Biochemist: The target is an ASCH domain-containing protein from Methylobacteriaceae: MAGKDLYGVQAFILDRLGKLIQGRFWTCKNADEARKLAEGRVNGGYATGAAAFYRTGAGEFDEGEAVTIATYGQVPAGIVDALPF

The starting design is a 94-residue minibinder: QDFSPLIKALGDDLDYALINLEDRSYHYFEIKSIESRNKVLNYIKKEFPNYKKKILSPNVTFFIDKKKGVIVKEAIAIDDDGSTVYQFLFRVKN

Folding the sequences together gives this model.
Amino acid sequence: MAGKDLYGVQAFILDRLGKLIQGRFWTCKNADEARKLAEGRVNGGYATGAAAFYRTGAGEFDEGEAVTIATYGQVPAGIVDALPF
Amino acid sequence: QDFSPLIKALGDDLDYALINLEDRSYHYFEIKSIESRNKVLNYIKKEFPNYKKKILSPNVTFFIDKKKGVIVKEAIAIDDDGSTVYQFLFRVKN
């Protein structure tokens, strides 16, 4: 049964060449926490961008599909399905 | 899977989170030193001897032991202050 498994936030920062690179990841308890944390990282100036997401449950590979809850600031093109966690 | 020895070995360098679900658990390890990263890597080699390594990018590596039903994801990240953070997420099938 597919369900919401893992909530998280992935931050993104710029390197010296202006390329978006991975910042920190946080686990979160629910969608509201993930959304607030992602927004806060960007609005507070700690990150250039951030994505709040959750993973769906069961699939052939068991980790499930990443579903974006919200994005703030700059995030990589096509990152929705390529989040590390 | 018993993470207690690893948690103890990492000590104050570790920020640890556990998410228990019905049929799986997630063990998140966030550490800041290379010494601690080596402890995690050695734990993976010892506890999941059948793992297959999959390098997805310079900063993202998966370790997959299908026999034990474990997926480990490592992401190397840069913190707010420019320092390096090593992040490991162990997904363990119950």

How does it sit?

Structural biologist: The structures and outcomes here are all computed, with nothing measured by experiment. The binder lays its strands against the target. Binder Y28 and Q87 hydrogen-bond to the backbone of target F25, while binder V60, A75 and L89 cover the target's last residues, P84 and F85. Salt bridges join binder R24 to target D5, binder E30 and D79 to target R24, binder K73 to target E63, and binder D80 to target R41.

Biochemist: With that as the baseline, what's the verdict on the binder substitutions R24->T/D80->W?

Structural biologist: Neutral. Predicted binding is about the same, so the baseline stays. Both salt bridges go: T24 makes no lasting contact, and W80 rests against target G45 and Y46. The binder shifts, and its L21 and E22 meet the target's N-terminal stretch, which may compensate.

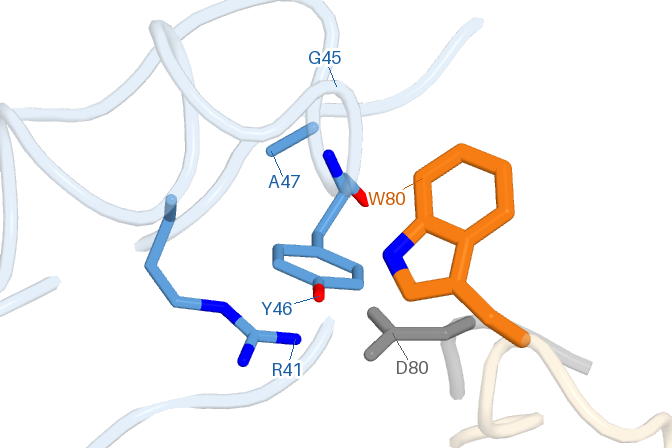
D80->W near target R41, G45 and Y46, with the old side chain gray, the new one orange and target residues blue. The close-ups each come from a single predicted structure, whose polar contacts are dashed; the description keeps to bonds found in a majority of the models.

Biochemist: I only have budget for candidates that improve binding. Does A75->R qualify?

Structural biologist: It doesn't; predicted binding drops sharply. A75 lies against target P84 and F85, where a long, charged side chain is plausibly unwelcome. The candidate cannot be placed reliably on the target, so its contacts are unknown.

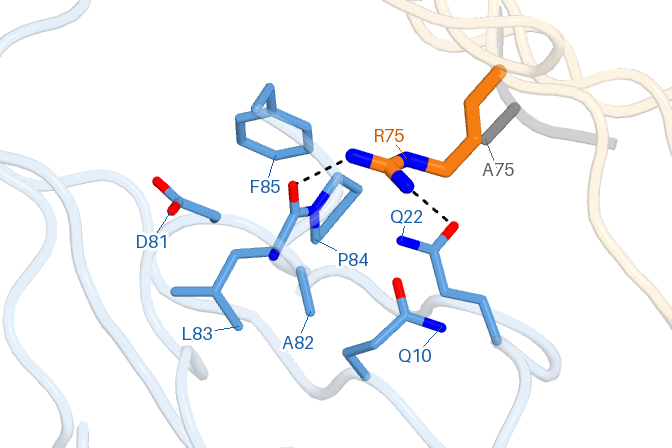
A75->R with target Q22, P84 and F85.

Biochemist: How does Y28->L compare with the baseline in affinity?

Structural biologist: It is predicted to outperform it by far, and becomes the baseline. On binder strand 2, leucine keeps tyrosine's packing against target F25 but gives up the backbone hydrogen bond and the contact with target T27. The binder resettles, bringing its L21 onto target G3 and L6. A smaller nonpolar side chain may let the surfaces fit better.

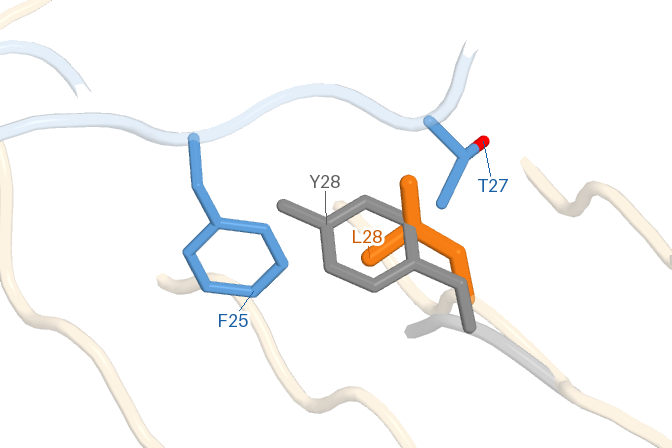
Y28->L beside target F25 and T27.

Biochemist: What does D79->Q/R91->L do to affinity?

Structural biologist: Reduces it, in the prediction. D79 has a salt bridge to target R24, which Q79 only grazes. R91 hydrogen-bonds to the backbone of target A58 and G59, whereas L91 leans on target F61 and F85. The new packing apparently fails to repay the polar losses, though either substitution could be responsible.

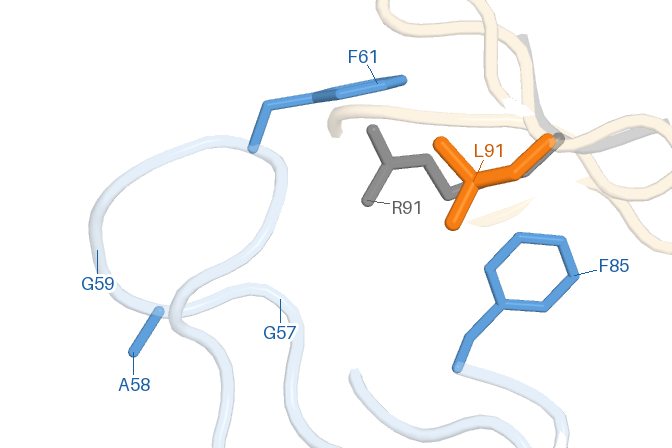
R91->L with target A58, G59, F61 and F85.

Biochemist: Would F62->W/I71->N disrupt binding?

Structural biologist: No, modelled binding looks undisturbed, though neither is kept. F62 packs against target F61 and F85, while W62 merely brushes target P84. N71 exchanges isoleucine's packing on target F61 for hydrogen bonds to that residue's backbone and to target E63, perhaps balancing the loss.

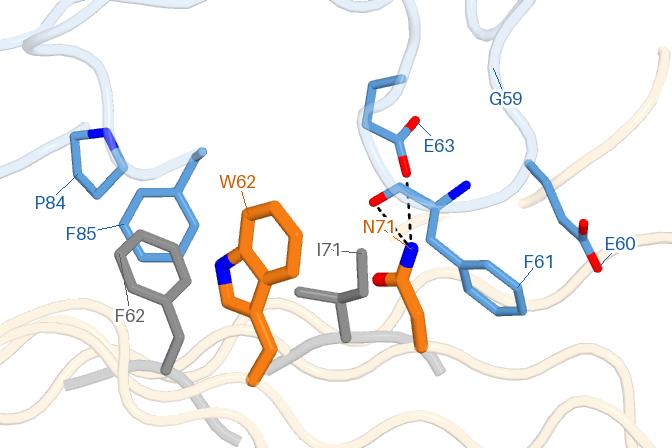
F62->W/I71->N with target F61, E63, P84 and F85.

Biochemist: What's the verdict on F62->I/A75->Q?

Structural biologist: Unfavourable, with much weaker predicted binding. I62 loses the aromatic contacts with target F61 and F85. Q75 touches target F25, as alanine does in this pose, and adds a hydrogen bond to the backbone of target G23. The cost could be lost packing, a poorly accommodated amide, or both.

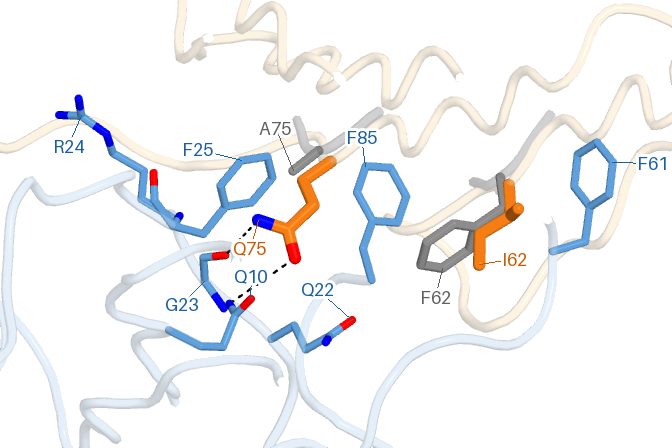
F62->I/A75->Q with target G23, F25, F61 and F85.

Biochemist: Does E30->T/F62->R earn a place in my budget?

Structural biologist: It does; predicted binding goes up, and both join the baseline. T30 packs against target R24 where E30 forms a salt bridge. R62 leaves target F61 and F85 to pair with target E63. The pose moves, and binder D15 takes up a salt bridge with target R24. The rearranged charge pairs may help, but neither substitution can be credited alone.

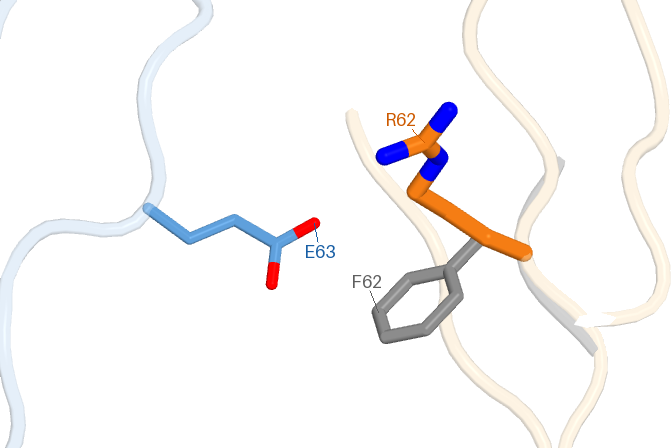
F62->R near target E63, with the old binder laid onto the new pose.

Biochemist: How does N59->Q/V60->L compare with the baseline?

Structural biologist: It matches it closely in predicted affinity and isn't adopted. Loop residue N59 only skims target Q22, so Q59 loses little by letting go. L60 sits against target P84 just as valine does.

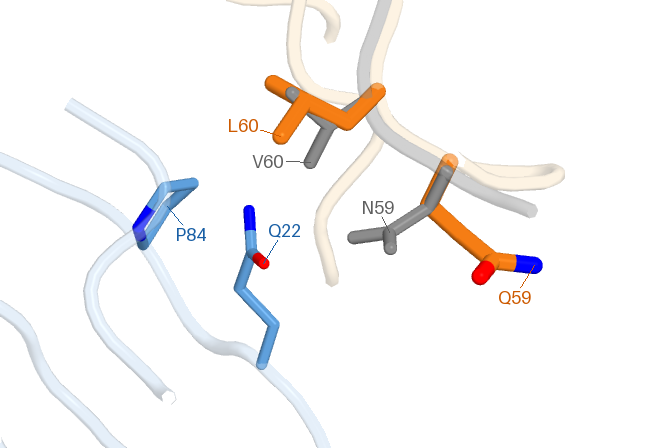
N59->Q/V60->L with target Q22 and P84.

Biochemist: What does Q87->V/L89->M do to affinity?

Structural biologist: Lowers it, as modelled. Both sit on binder strand 6. V87 retains target F85 but loses glutamine's packing on target R24 and F25, along with the backbone hydrogen bond. M89 reaches beyond target F85 to L6 and F25, so touching more residues is no guarantee of a gain. This pair alone cannot assign the blame.

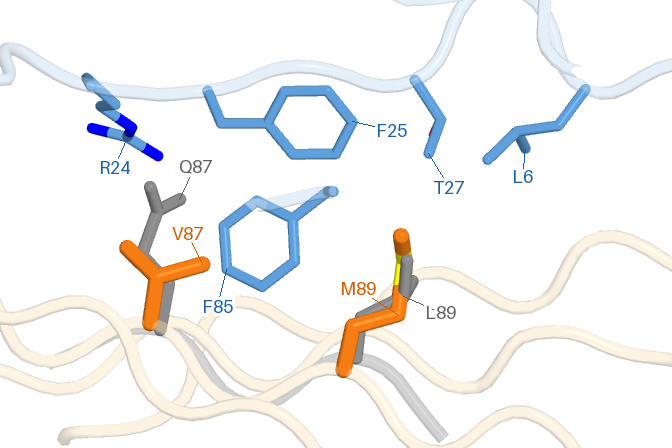
Q87->V/L89->M with target L6, R24, F25 and F85.

Biochemist: Would D80->E disrupt binding?

Structural biologist: No, predicted binding holds level, and the baseline stays. The longer acid preserves this loop's salt bridge to target R41 and its packing on target Y46. It also reaches target W26, without evident benefit.

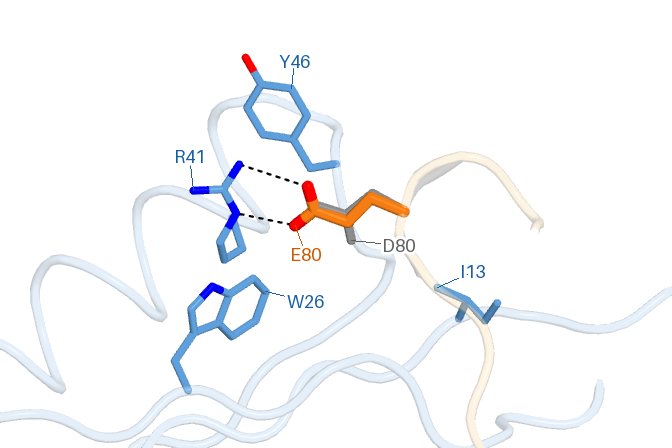
D80->E with target W26, R41 and Y46.

Biochemist: What's the verdict on L28->I/A75->V?

Structural biologist: Unfavourable, with far weaker binding expected. I28 keeps target F25 and T27 but loses target W26, while V75 keeps target P84 and trades target F85 for F25. Both new side chains branch next to the backbone, which may fit poorly here, though their effects aren't separated.

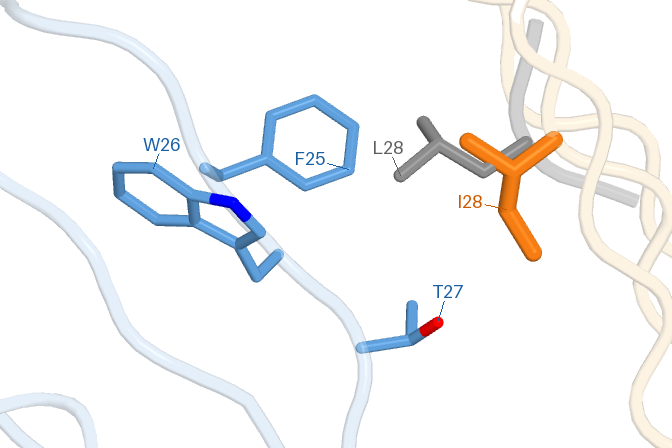
L28->I with target F25, W26 and T27.

Biochemist: Does V60->L/K73->E qualify as an improvement?

Structural biologist: It doesn't; computed binding falls steeply. K73 pairs with target E63 and hydrogen-bonds to the backbone of target P84. E73 loses both, bonding to the backbone of target F85 instead, and L60 comes away from target P84. Since V60->L is tolerated alongside N59->Q, I suspect the charge reversal near an acidic partner, although it isn't isolated.

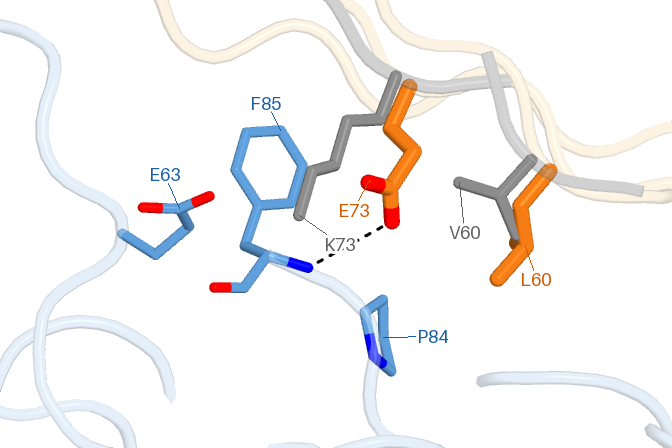
V60->L/K73->E with target E63, P84 and F85.

Biochemist: How does V85->I measure up to the baseline?

Structural biologist: It matches it in predicted affinity, so valine stays. Binder V85 has no persistent contact. Isoleucine reaches target R24, but binder T30 loses its contact with that residue, possibly an even exchange.

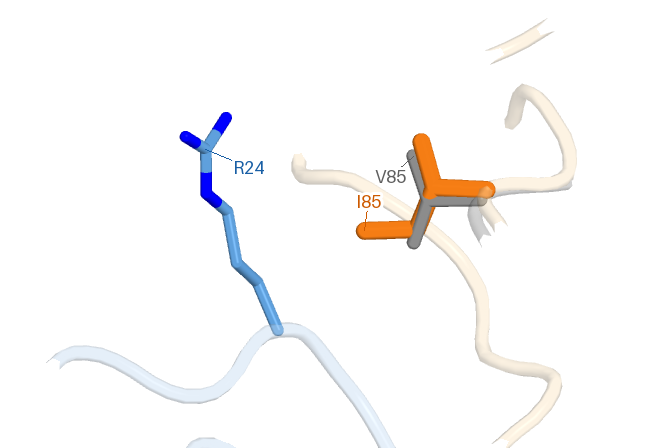
Binder V85->I beside target R24.

Biochemist: What does Q87->V alone do to affinity?

Structural biologist: Leaves it about the same in the prediction, and it isn't kept. Valine gives up target R24 and the hydrogen bond to the backbone of target F25, yet still packs on target F25 and F85. That bond seems dispensable, which points to L89->M, alone or in combination, as the problem in the earlier pair.

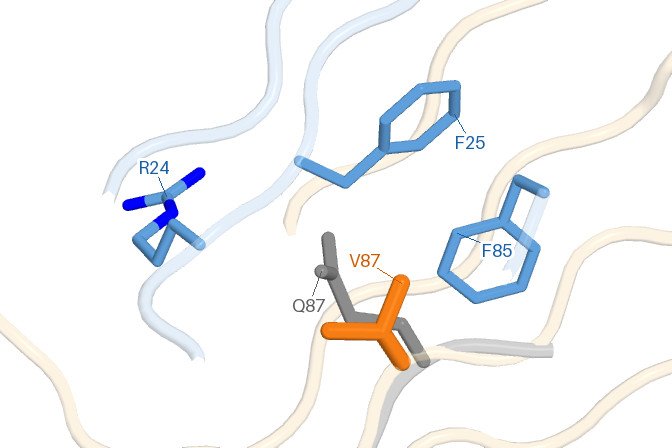
Q87->V with target R24, F25 and F85.

Biochemist: Would N59->H/Q87->D disrupt binding?

Structural biologist: No, modelled binding is essentially unchanged, and the baseline stands. H59, like asparagine, hardly reaches target Q22. D87 packs less widely than glutamine but retains target F85 and the bond to the backbone of target F25. Both positions appear tolerant.

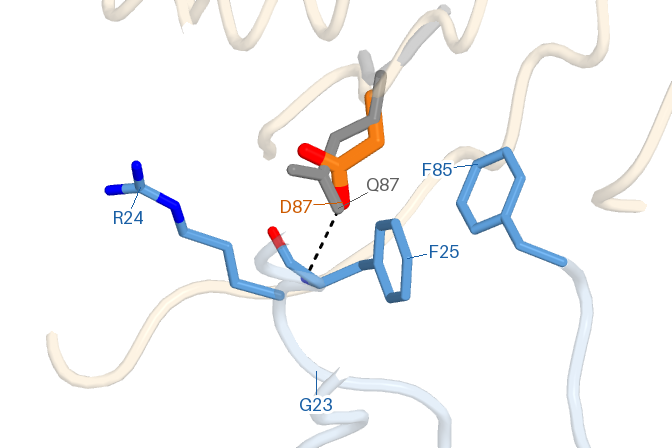
Q87->D with target R24, F25 and F85.

Biochemist: What's the verdict on R24->F/D80->E?

Structural biologist: Favourable: predicted binding improves, and both are carried forward. Binder R24 pairs with target D5 and bonds to the backbone of target A58. F24 instead lies on target A58 and G59, small residues that may suit a flat ring, and binder L21 and E22 return to the target's N-terminal stretch. E80 again adds target W26 to R41 and Y46. Because D80->E alone is neutral, the gain probably comes from R24->F or the combination.

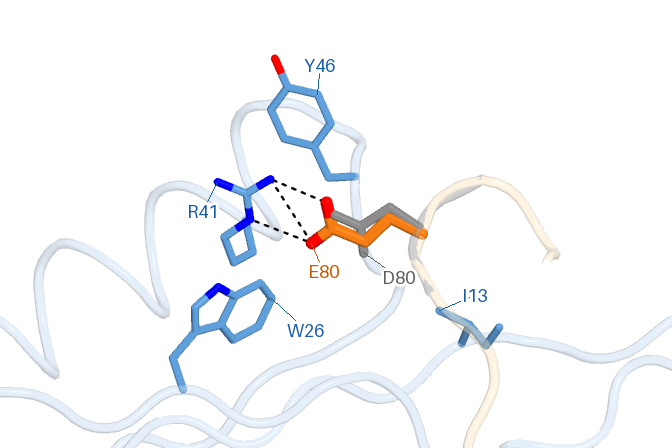
D80->E with target I13, W26, R41 and Y46.

Biochemist: Does E22->D/A77->S qualify for my budget?

Structural biologist: It doesn't; predicted binding is flat. D22 keeps the backbone bond to target G3 and turns packing on target K4 into a salt bridge. S77 adds hydrogen bonds to target Q22 and G23, which alanine simply rests against. These polar gains may only repay the cost of displacing water.

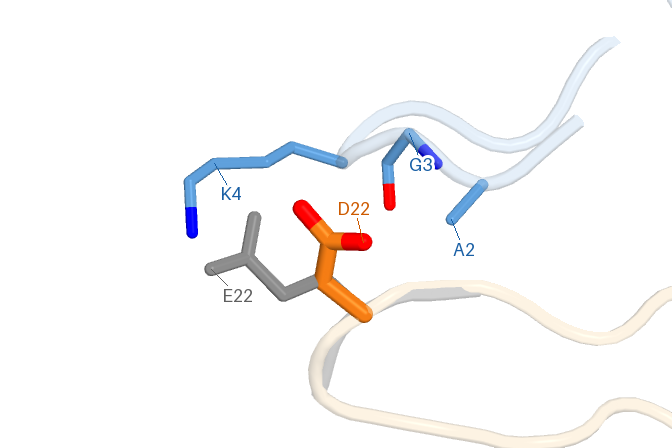
E22->D with target A2, G3 and K4.

Biochemist: How does L28->F/E80->D compare with the baseline?

Structural biologist: It falls short in predicted affinity. F28 keeps target F25 and T27 and adds target F85. D80 loses target W26 but holds target R41 and Y46. The two acids perform alike on the previous baseline, so the bulkier ring at binder position 28 is the likelier cause, consistent with leucine beating tyrosine.

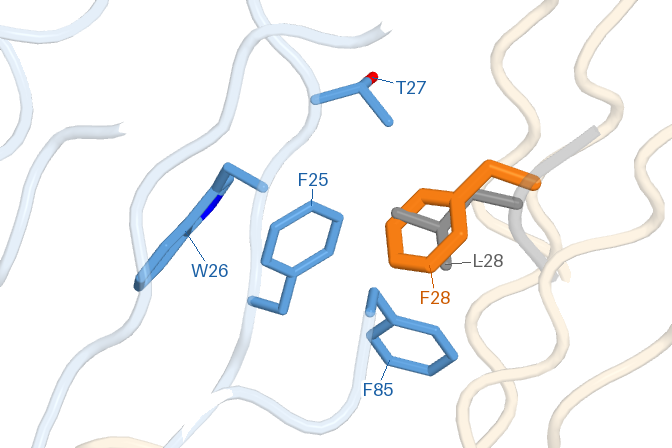
L28->F with target F25, T27 and F85.

Biochemist: What does I64->K/A75->L do to affinity?

Structural biologist: Leaves it level, as computed, so neither is adopted. K64 replaces packing on target F61 with a hydrogen bond to its backbone. L75 keeps target P84 and F85 and reaches target Q22, which binder A77 and I78 let go. Position 75 can therefore take a larger nonpolar residue, at least in this pairing, and size alone doesn't explain its other results.

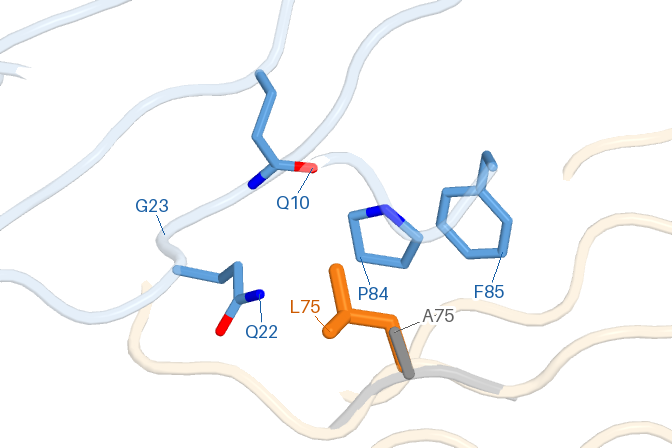
A75->L with target Q22, P84 and F85.

Biochemist: Which candidate is best overall?

Structural biologist: The one carrying R24->F/Y28->L/E30->T/F62->R/D80->E, predicted to bind far better than the start, with a confidently modelled interface: QDFSPLIKALGDDLDYALINLEDFSYHLFTIKSIESRNKVLNYIKKEFPNYKKKILSPNVTRFIDKKKGVIVKEAIAIDEDGSTVYQFLFRVKN

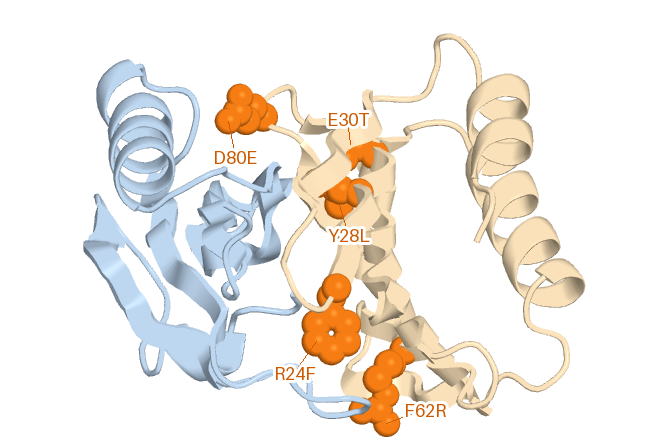
The whole final complex, with the target pale blue, the binder pale orange and side chains that differ from the start as orange spheres.

Biochemist: What does this target want from a binder?

Structural biologist: The predictions favour a nonpolar centre over target F25, T27, P84 and F85. Leucine at binder position 28 has the clearest support: it beats tyrosine, and pairs containing phenylalanine or isoleucine do worse. Binder position 75 suits alanine, with leucine tolerated in one pairing. Avoid arginine there, and be wary of glutamine and valine. Binder position 89 seems to prefer leucine to methionine.

Around that centre, they favour binder F24 against target A58 and G59, binder T30 and R62 together, and binder K73 facing target E63, where charge reversal looks risky. Binder D79 and R91 are worth keeping, since replacing both weakens predicted binding. Either acid serves at binder position 80, and binder positions 59, 85 and 87 allow some freedom. Extra hydrogen bonds or contacts do not reliably improve the prediction; the shape of the central side chains appears to matter more.